# A nanobody against ribosomal protein eS24

A leucine on a loop marks the centre of this site on small ribosomal subunit protein eS24 from a Hadesarchaea archaeon. The binder was a 121-residue nanobody, numbered sequentially along its chain. Nothing was measured in a lab: a model predicted every structure and every outcome.

Target: MALELEIVENVENKLLQRREIKFRLRHEGMSTPSRRETKAKLAEILNVNQDLIIIQKITSLHGKAESLGIARVYESREQLESLEPKYLLNRDKPTEKAAEEAKT

Starting binder: QVQLVESGGGSVQAGGSLRLSCAASGYYSSINDMAWFRQAPGKGDERVAVIELRSGLTNYADSVKGRFTISQDNAKNTVYLQMNSLKPEDTALYYCASQWLTPTGRYQINWGQGTQVTVSS

Computed backbone of the complex, before any changes:
């Protein structure tokens, strides 16, 4: 049960003061990883605080244990919160997810 | 290729207001974002405000939040910086920048020459 993450692209957006990341996940023997798990893995690989990362989306490849994702990495949490749409900010917040985790 | 022309700078007393304009001319196939920067004497550059043109989402430096507003007029390919409640510490050369996403997936930045804002007490 090992989540593998590969950075496919890492593009600097200087005016918005963020990095735009495309990545690939391999998750043999597992369901598609959660955004929280993916954020933690990205933080480890990029050596940044995971509070500075937001996952835009993760799309599983049909019939495969692979997913493609897009994330953005900011210089501060304040910048992230101002430049990301509300629905992504709300989706990123910690919640009591015990019932939802039981579904996976 | 893209040229940026700032206007609206000048001298104003503390508490006053100014409105800066940054008009983009030349090749505009797809400008993604525009920003205002400032450079005060003896200080490094500060990004004052930025706008993502498609979404209208903005971010401001802490030093100007609540006093400055960036806005866009897409019909004129222009952004504005409304500066209210000006303070002497806002004295700086203000310049704009634009960026666009090239077909190769990288951003290219164009810089303006700047317009001087001087706030006297």
């Amino acid at each position: 049960m090992a989540l593998e993450l590969e950075i496919v692209e890492n593009v600097e957006n200087k005016l918005l003061q963020r990095r735009e990341i495309k990545f690939r996940l391999r998750h043999e023997g597992m369901s598609t990883p959660s955004r929280r798990e993916t954020k933690a893995k990205l933080a480890e690989i990029l050596n940044v605080n995971q509070d500075l990362i937001i996952i835009q989306k993760i799309t599983s490849l049909h019939g495969k244990a692979e997913s493609l994702g897009i994330a953005r990495v900011y210089e501060s949490r304040e910048q992230l919160e101002s430049l990301e749409p509300k629905y992504l900010l709300n989706r990123d917040k910690p919640t009591e997810k015990a019932a939802e985790e039981a579904k996976t | 290729q893209v040229q940026l022309v700032e206007s609206g700078g000048g001298s104003v007393q503390a508490g006053g207001s100014l409105r800066l304009s940054c008009a983009a001319s030349g090749y505009y196939s797809s400008i993604n974002d525009m920003a205002w920067f400032r450079q005060a004497p003896g200080k490094g550059d500060e990004r004052v405000a930025v706008i993502e043109l498609r979404s209208g989402l903005t971010n401001y430096a802490d030093s100007v939040k609540g006093r400055f507003t960036i806005s866009q007029d897409n019909a004129k390919n222009t952004v504005y910086l409304q500066m209210n409640s000006l303070k002497p510490e806002d004295t700086a050369l203000y310049y704009c920048a634009s960026q666009w996403l090239t077909p190769t997936g990288r951003y290219q930045i164009n810089w303006g020459q700047g317009t001087q804002v001087t706030v006297s007490s």

That leucine, the target's Leu15, lay against the binder's Ala35, Phe37, Val50 and Ala97. The binder's CDR3 loop reached the target's neighbouring strands, and its CDR2 loop met a helix. Each trial made several swaps in the incumbent, the best binder so far, and was judged against it.

## Around the leucine loop

Trial 1 changed Ser98 to Pro and Gly105 to Asn, CDR3 residues that grazed the target's Leu15 and Val11, respectively. Per the model, the pair probably impaired recognition severely. No reliable complex emerged. Such faint contacts explain little, but proline and the loss of glycine both restrict a backbone and may have reshaped CDR3.

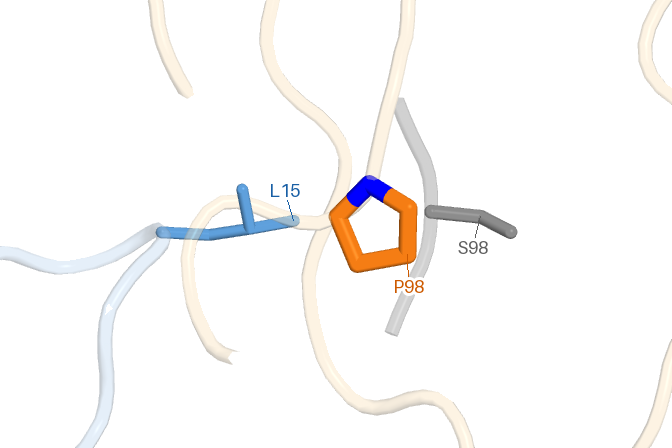
Ser98 to Pro near target Leu15, overlaid on the incumbent's pose, with the old side chain gray, the new one orange and target residues blue. Only one of the repeated predictions is pictured each time, with dashes for its possible hydrogen bonds; the description keeps to bonds found in a majority of the models.

Trial 2 combined Asp33 to Glu with Leu57 to Asp. Asp33 had rested on the target's Leu16, and Leu57 on its Leu83 and Glu84. Carrying both swaps, the binder was predicted to bind far worse. Its placement became uncertain, perhaps because an acid at 57 removed a nonpolar contact and repelled Glu84.

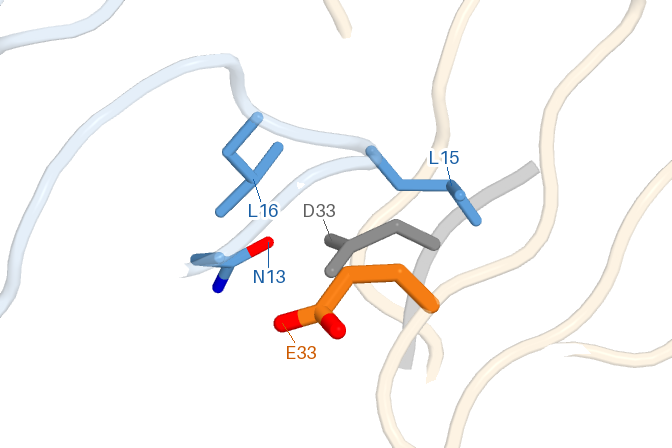
Asp33 to Glu, with target Asn13, Leu15 and Leu16.

Trial 3 paired Gly105 to Thr, near the target's Val11, with Ile109 to Gln, where isoleucine had leaned on the target's Lys14. The predicted effect on binding was a large reduction. The model could not settle on a pose. A polar amide may have been a poor substitute against lysine's hydrocarbon stem.

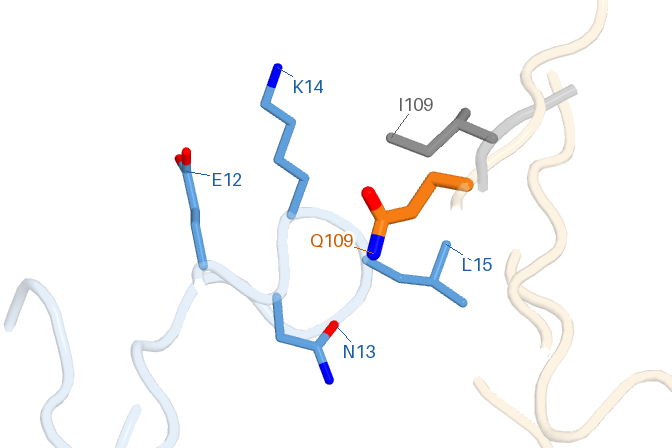
Ile109 to Gln, with target Glu12, Asn13, Lys14 and Leu15.

## The helix face

Trial 4 made Asp33 to Gly, Asn59 to Arg and Ser98 to Gly. Asp33 and Ser98 bordered the leucine loop, while Asn59 hydrogen-bonded to the target's Glu78 and Ser82 and touched Leu83. The predicted call was much weaker binding, with no dependable pose. Arginine could have been too long for those bonds, and the glycines may have loosened their loops.

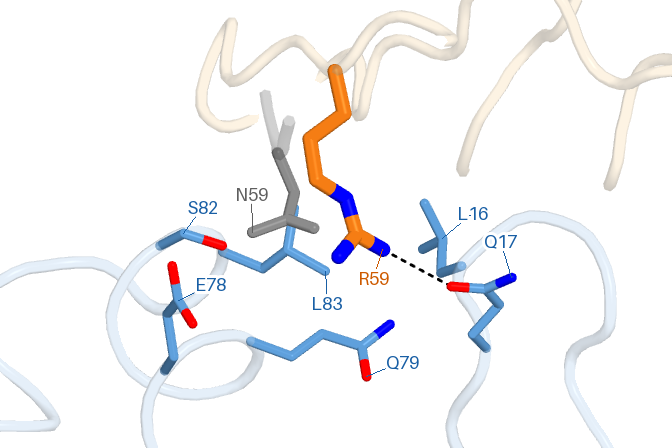
Asn59 to Arg, with target Glu78, Ser82, Leu83 and nearby residues.

Trial 5 tried Asn59 to Tyr at the same helix contact, plus Tyr107 to Leu. Tyr107 had covered the target's Val11, Asn13 and Glu20, hydrogen-bonding to the latter two. Recognition probably suffered badly, according to the model. The binding position was unresolved, plausibly because polar contacts on both flanks were disturbed at once.

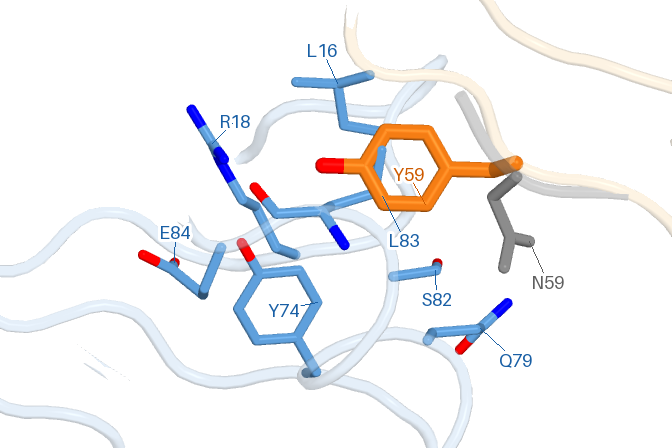
Asn59 to Tyr, overlaid on the incumbent's pose, with target Gln79, Ser82, Leu83 and nearby residues.

Trial 6 took Asn59 to Gln, lengthening the partner of the target's Glu78 and Ser82, and Ser98 to Asn, beside its Leu15. This binder was expected to bind far worse than the incumbent. No convincing complex formed. Glutamine kept the amide, so reach may have mattered, although Asn98 could equally have been responsible.

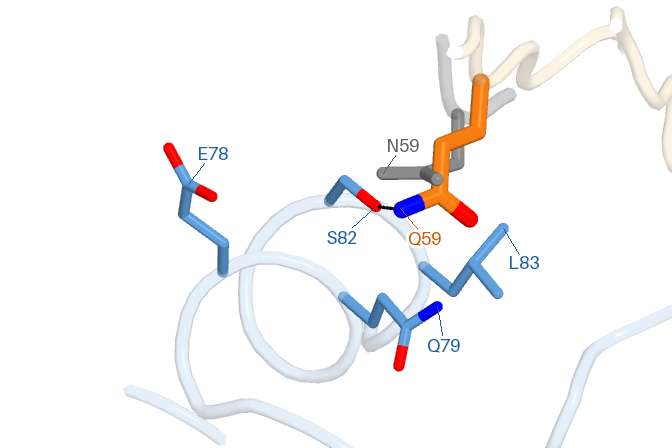
Asn59 to Gln, with target Glu78, Gln79, Ser82 and Leu83.

## The strands beside the loop

Trial 7 joined Asp33 to Glu, Gly105 to Ser and Tyr107 to Asp. The old residues had met the target's Leu16, its Val11 and its Val11–Asn13–Glu20 patch, respectively. The computed effect was a steep loss of binding.

Here the contacts could be read. Glu33 hydrogen-bonded to the target's Asn13 and touched both loop leucines, and Ile109 reached Leu15. However, Ser105 and Asp107 held no steady contact, Val50 left Leu15, and Gln99 lost its bond to Asn13. The new contacts apparently could not offset these losses, including the tyrosine's whole patch.

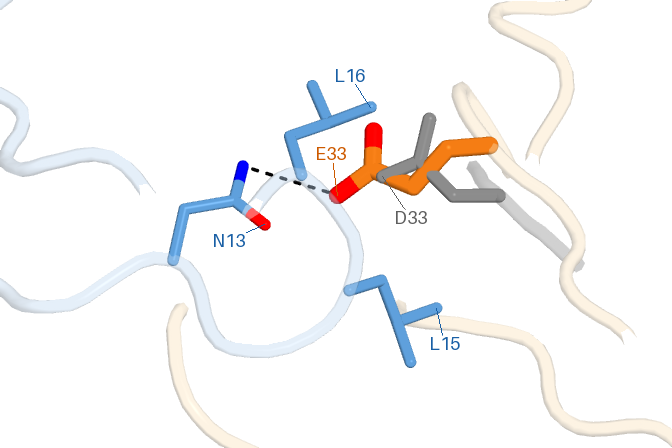
Asp33 to Glu, shown with target Asn13, Leu15 and Leu16.

Trial 8 brought Leu57 to Glu, against the target's Leu83 and Glu84, and Tyr107 to Phe, over its strands. The prediction was sharply reduced binding, without a trustworthy pose. Phenylalanine lacked the hydroxyl suited to bonding with Asn13 and Glu20, but another acid facing Glu84 was also a suspect.

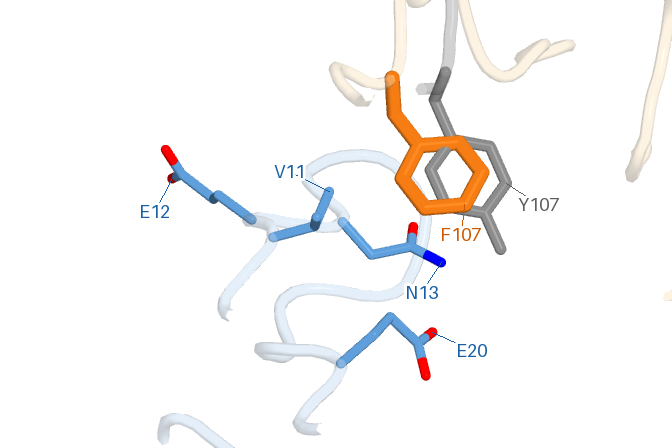
Tyr107 to Phe, with target Val11, Glu12, Asn13 and Glu20.

Trial 9 changed Met34 to Lys and Tyr107 to Asn. Met34 had only brushed the target's Leu15, whereas Tyr107 spanned the strand patch. Per the model, recognition was probably greatly impaired. Docking was uncertain. Asparagine lacked the ring's reach, and lysine may have put a charge where nanobodies usually bury a nonpolar residue.

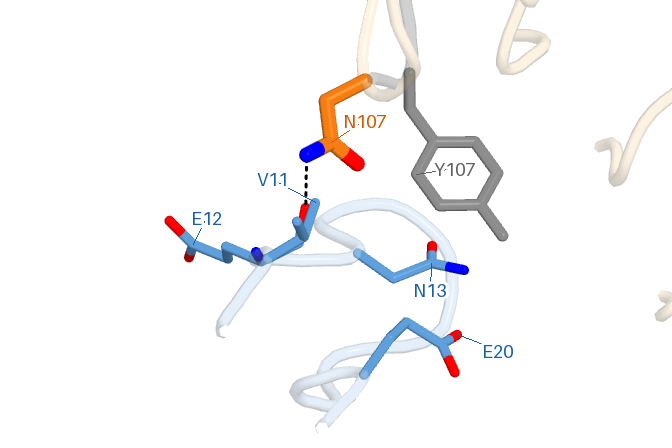
Tyr107 to Asn, with target Val11, Glu12, Asn13 and Glu20.

## The pocket for Leu15

Trial 10 made Thr58 to Glu, Ser98 to Val and Ile109 to Asn. Thr58 had skimmed the target's Ser82 and Leu83, Ser98 had skimmed Leu15, and Ile109 had rested on Lys14. With these swaps, predicted binding fell far below the incumbent's. No clear pose remained. A polar residue at 109 again accompanied a loss, though it was never tested alone.

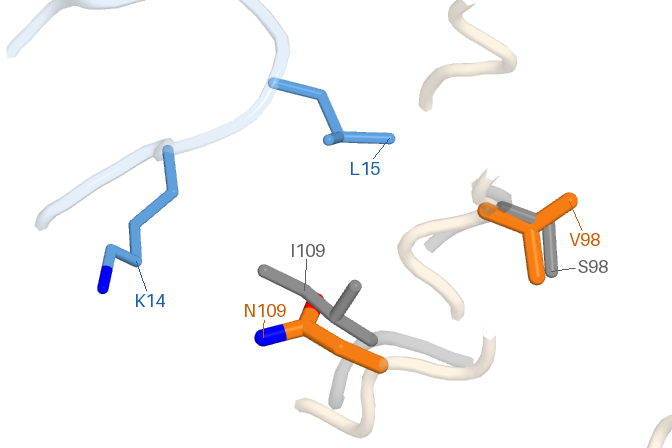
Ile109 to Asn and Ser98 to Val, overlaid on the incumbent's pose, with target Lys14 and Leu15.

Trial 11 combined Glu52 to Asn, Thr58 to Glu and Ala97 to Tyr. Glu52 had grazed the target's Arg18 and Leu83, Thr58 had bordered the helix, and Ala97 had met Leu15 directly. The modelled effect was a major reduction in binding. The complex was poorly defined, perhaps because tyrosine filled space that Leu15 needed.

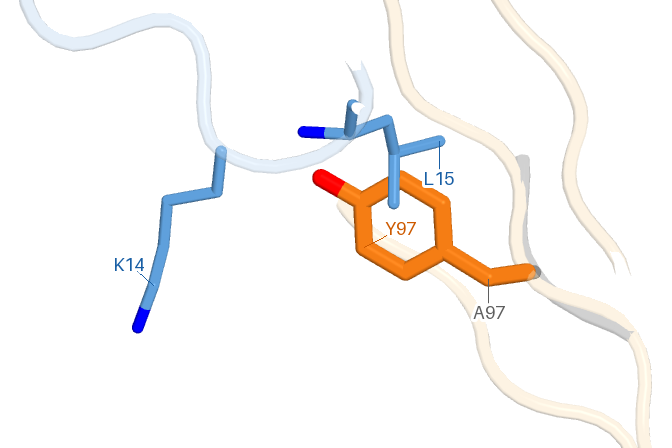
Ala97 to Tyr, overlaid on the incumbent's pose, with target Lys14 and Leu15.

Trial 12 introduced Val50 to Trp, Thr58 to Ile and Ala97 to Ile. Val50 had touched the target's Leu15 and Leu16, Ala97 its Leu15, and Thr58, faintly, its helix. The predicted verdict was far weaker binding, with no secure placement. Larger nonpolar groups may simply have overfilled the pocket.

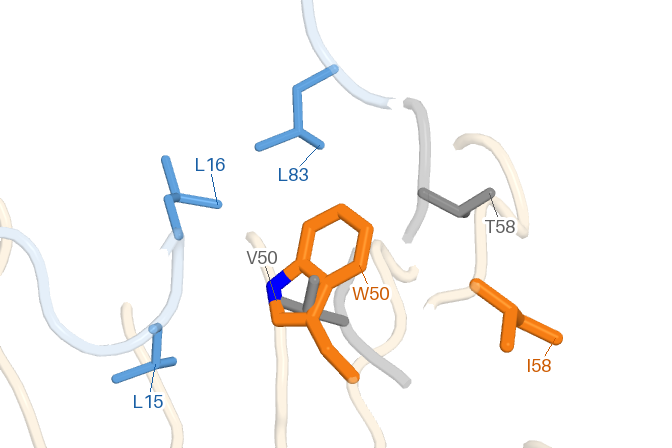
Val50 to Trp and Thr58 to Ile, with target Leu15, Leu16 and Leu83.

Trial 13 paired Val50 to Ile, against both target loop leucines, with Ser98 to Glu, at the edge of Leu15. The model indicated that recognition was probably heavily impaired. The pose was again doubtful. Even one extra carbon might have crowded the pocket, or the charge at 98 might have disturbed CDR3.

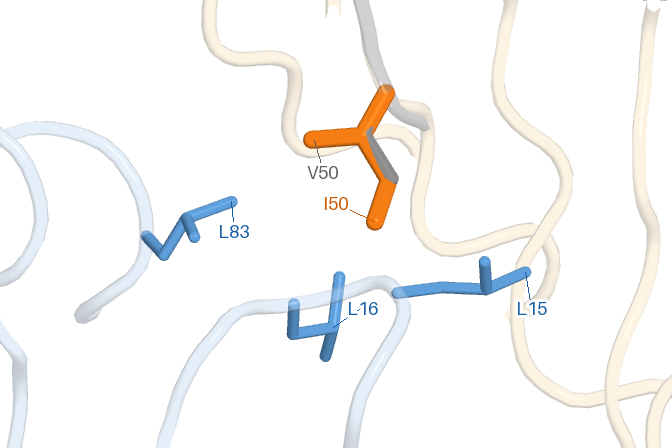
Val50 to Ile, overlaid on the incumbent's pose, with target Leu15, Leu16 and Leu83.

## The rim of the pocket

Trial 14 made Glu52 to Met, Gln99 to Glu and Ile109 to Val. Glu52 had lain loosely by the target's Arg18 and Leu83, Gln99 had bonded to Asn13 and touched Leu15, and Ile109 had met Lys14. Carrying these swaps, the binder was predicted to bind better, and it became the incumbent.

Met52 settled against the target's Leu16 and Leu83. Glu99 kept the old contacts, pressed against Asn13 and added a hydrogen bond to the Lys14 backbone. Val109 met Leu15, while Tyr107 lost its bond to Asn13. Closer packing around the leucines and a carboxylate suited to backbone NH groups may both have helped.

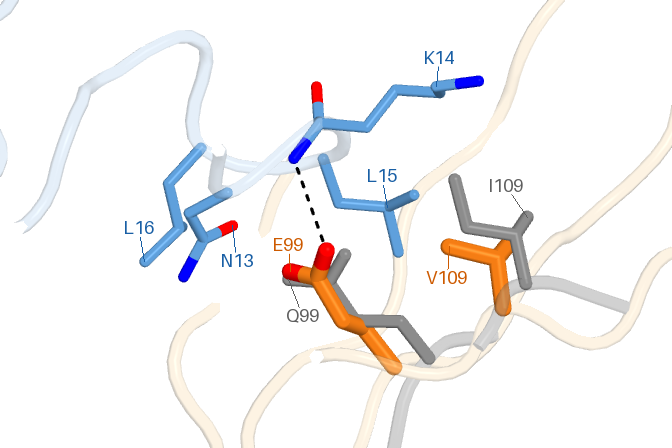
Gln99 to Glu and Ile109 to Val, with target Asn13, Lys14, Leu15 and Leu16.

Trial 15 added Asp33 to Tyr, Ala97 to Thr and Tyr107 to Ser to the new incumbent. Asp33 had touched both target loop leucines, Ala97 had touched Leu15, and Tyr107 had covered the strands. The predicted effect on binding was a large reduction. No credible pose was found, consistent with crowding at the loop and an uncovered strand patch.

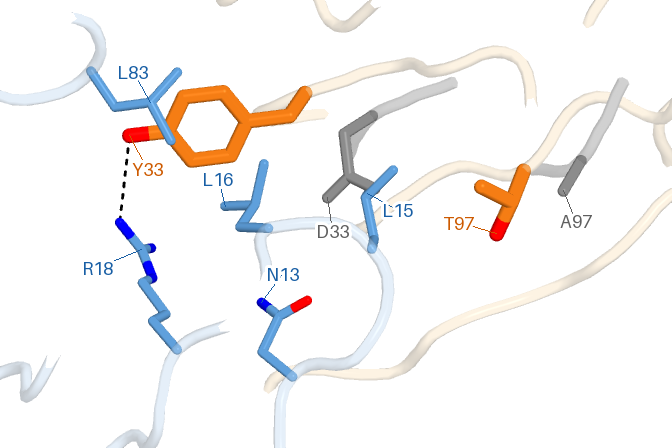
Asp33 to Tyr and Ala97 to Thr, with target Leu15, Leu16 and nearby residues.

Trial 16 changed Met52 to Gln and Trp100 to Arg. Met52 had rested on the target's Leu16 and Leu83, while Trp100 had no steady contact. The predicted call was enhanced binding, and both swaps were kept.

Gln52 still touched Leu16 and hydrogen-bonded to the Leu83 backbone. Arg47 gained a bond to the target's Leu16 backbone, and Tyr107 regained its bond to Asn13. Glu99 moved its backbone bond from Lys14 to Leu15 and packed less against Asn13. Glutamine's ability both to pack and to bond may have helped. Arg100 made no lasting contact, so its part was unexplained.

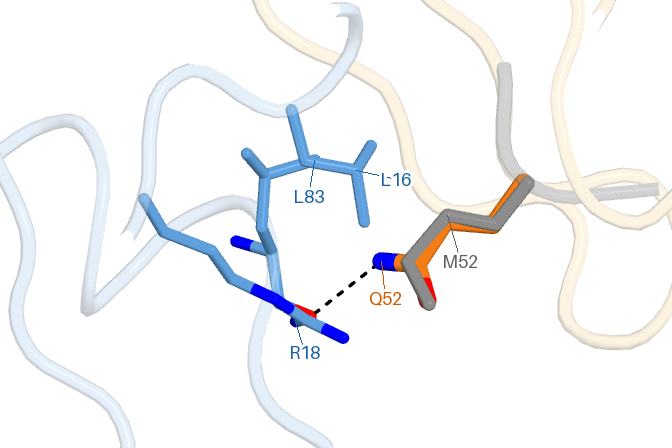
Met52 to Gln, with target Leu16, Arg18 and Leu83.

## The whole interface

The best design carried Glu52 to Gln, Gln99 to Glu, Trp100 to Arg and Ile109 to Val. It was predicted to bind far better than the start, with a confidently modelled interface.

Final binder: QVQLVESGGGSVQAGGSLRLSCAASGYYSSINDMAWFRQAPGKGDERVAVIQLRSGLTNYADSVKGRFTISQDNAKNTVYLQMNSLKPEDTALYYCASERLTPTGRYQVNWGQGTQVTVSS

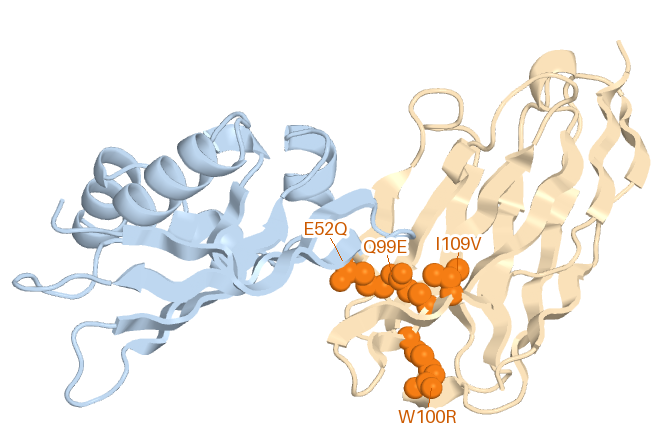
The final complex, with the target pale blue, the binder pale orange and side chains that differ from the start as orange spheres.

The predictions favored a snug nonpolar pocket for the target's Leu15, lined by the binder's Ala35, Phe37, Val50, Ala97 and Val109. Around it, they favored side chains that bond to the target's backbone: Arg47, Gln52 and Glu99. On the strands, they favored Tyr107, with a ring for packing and a hydroxyl for bonding. At the helix, they favored nonpolar Leu57, the short amide of Asn59, and Lys65 in a salt bridge with the target's Glu78.

They disfavored designs with larger residues at 50 or 97, acids at 57, polar residues at 109, or replacements for Asp33, Asn59, Ser98, Gly105 or Tyr107. Because swaps always came in groups, these preferences remained inferences about each position.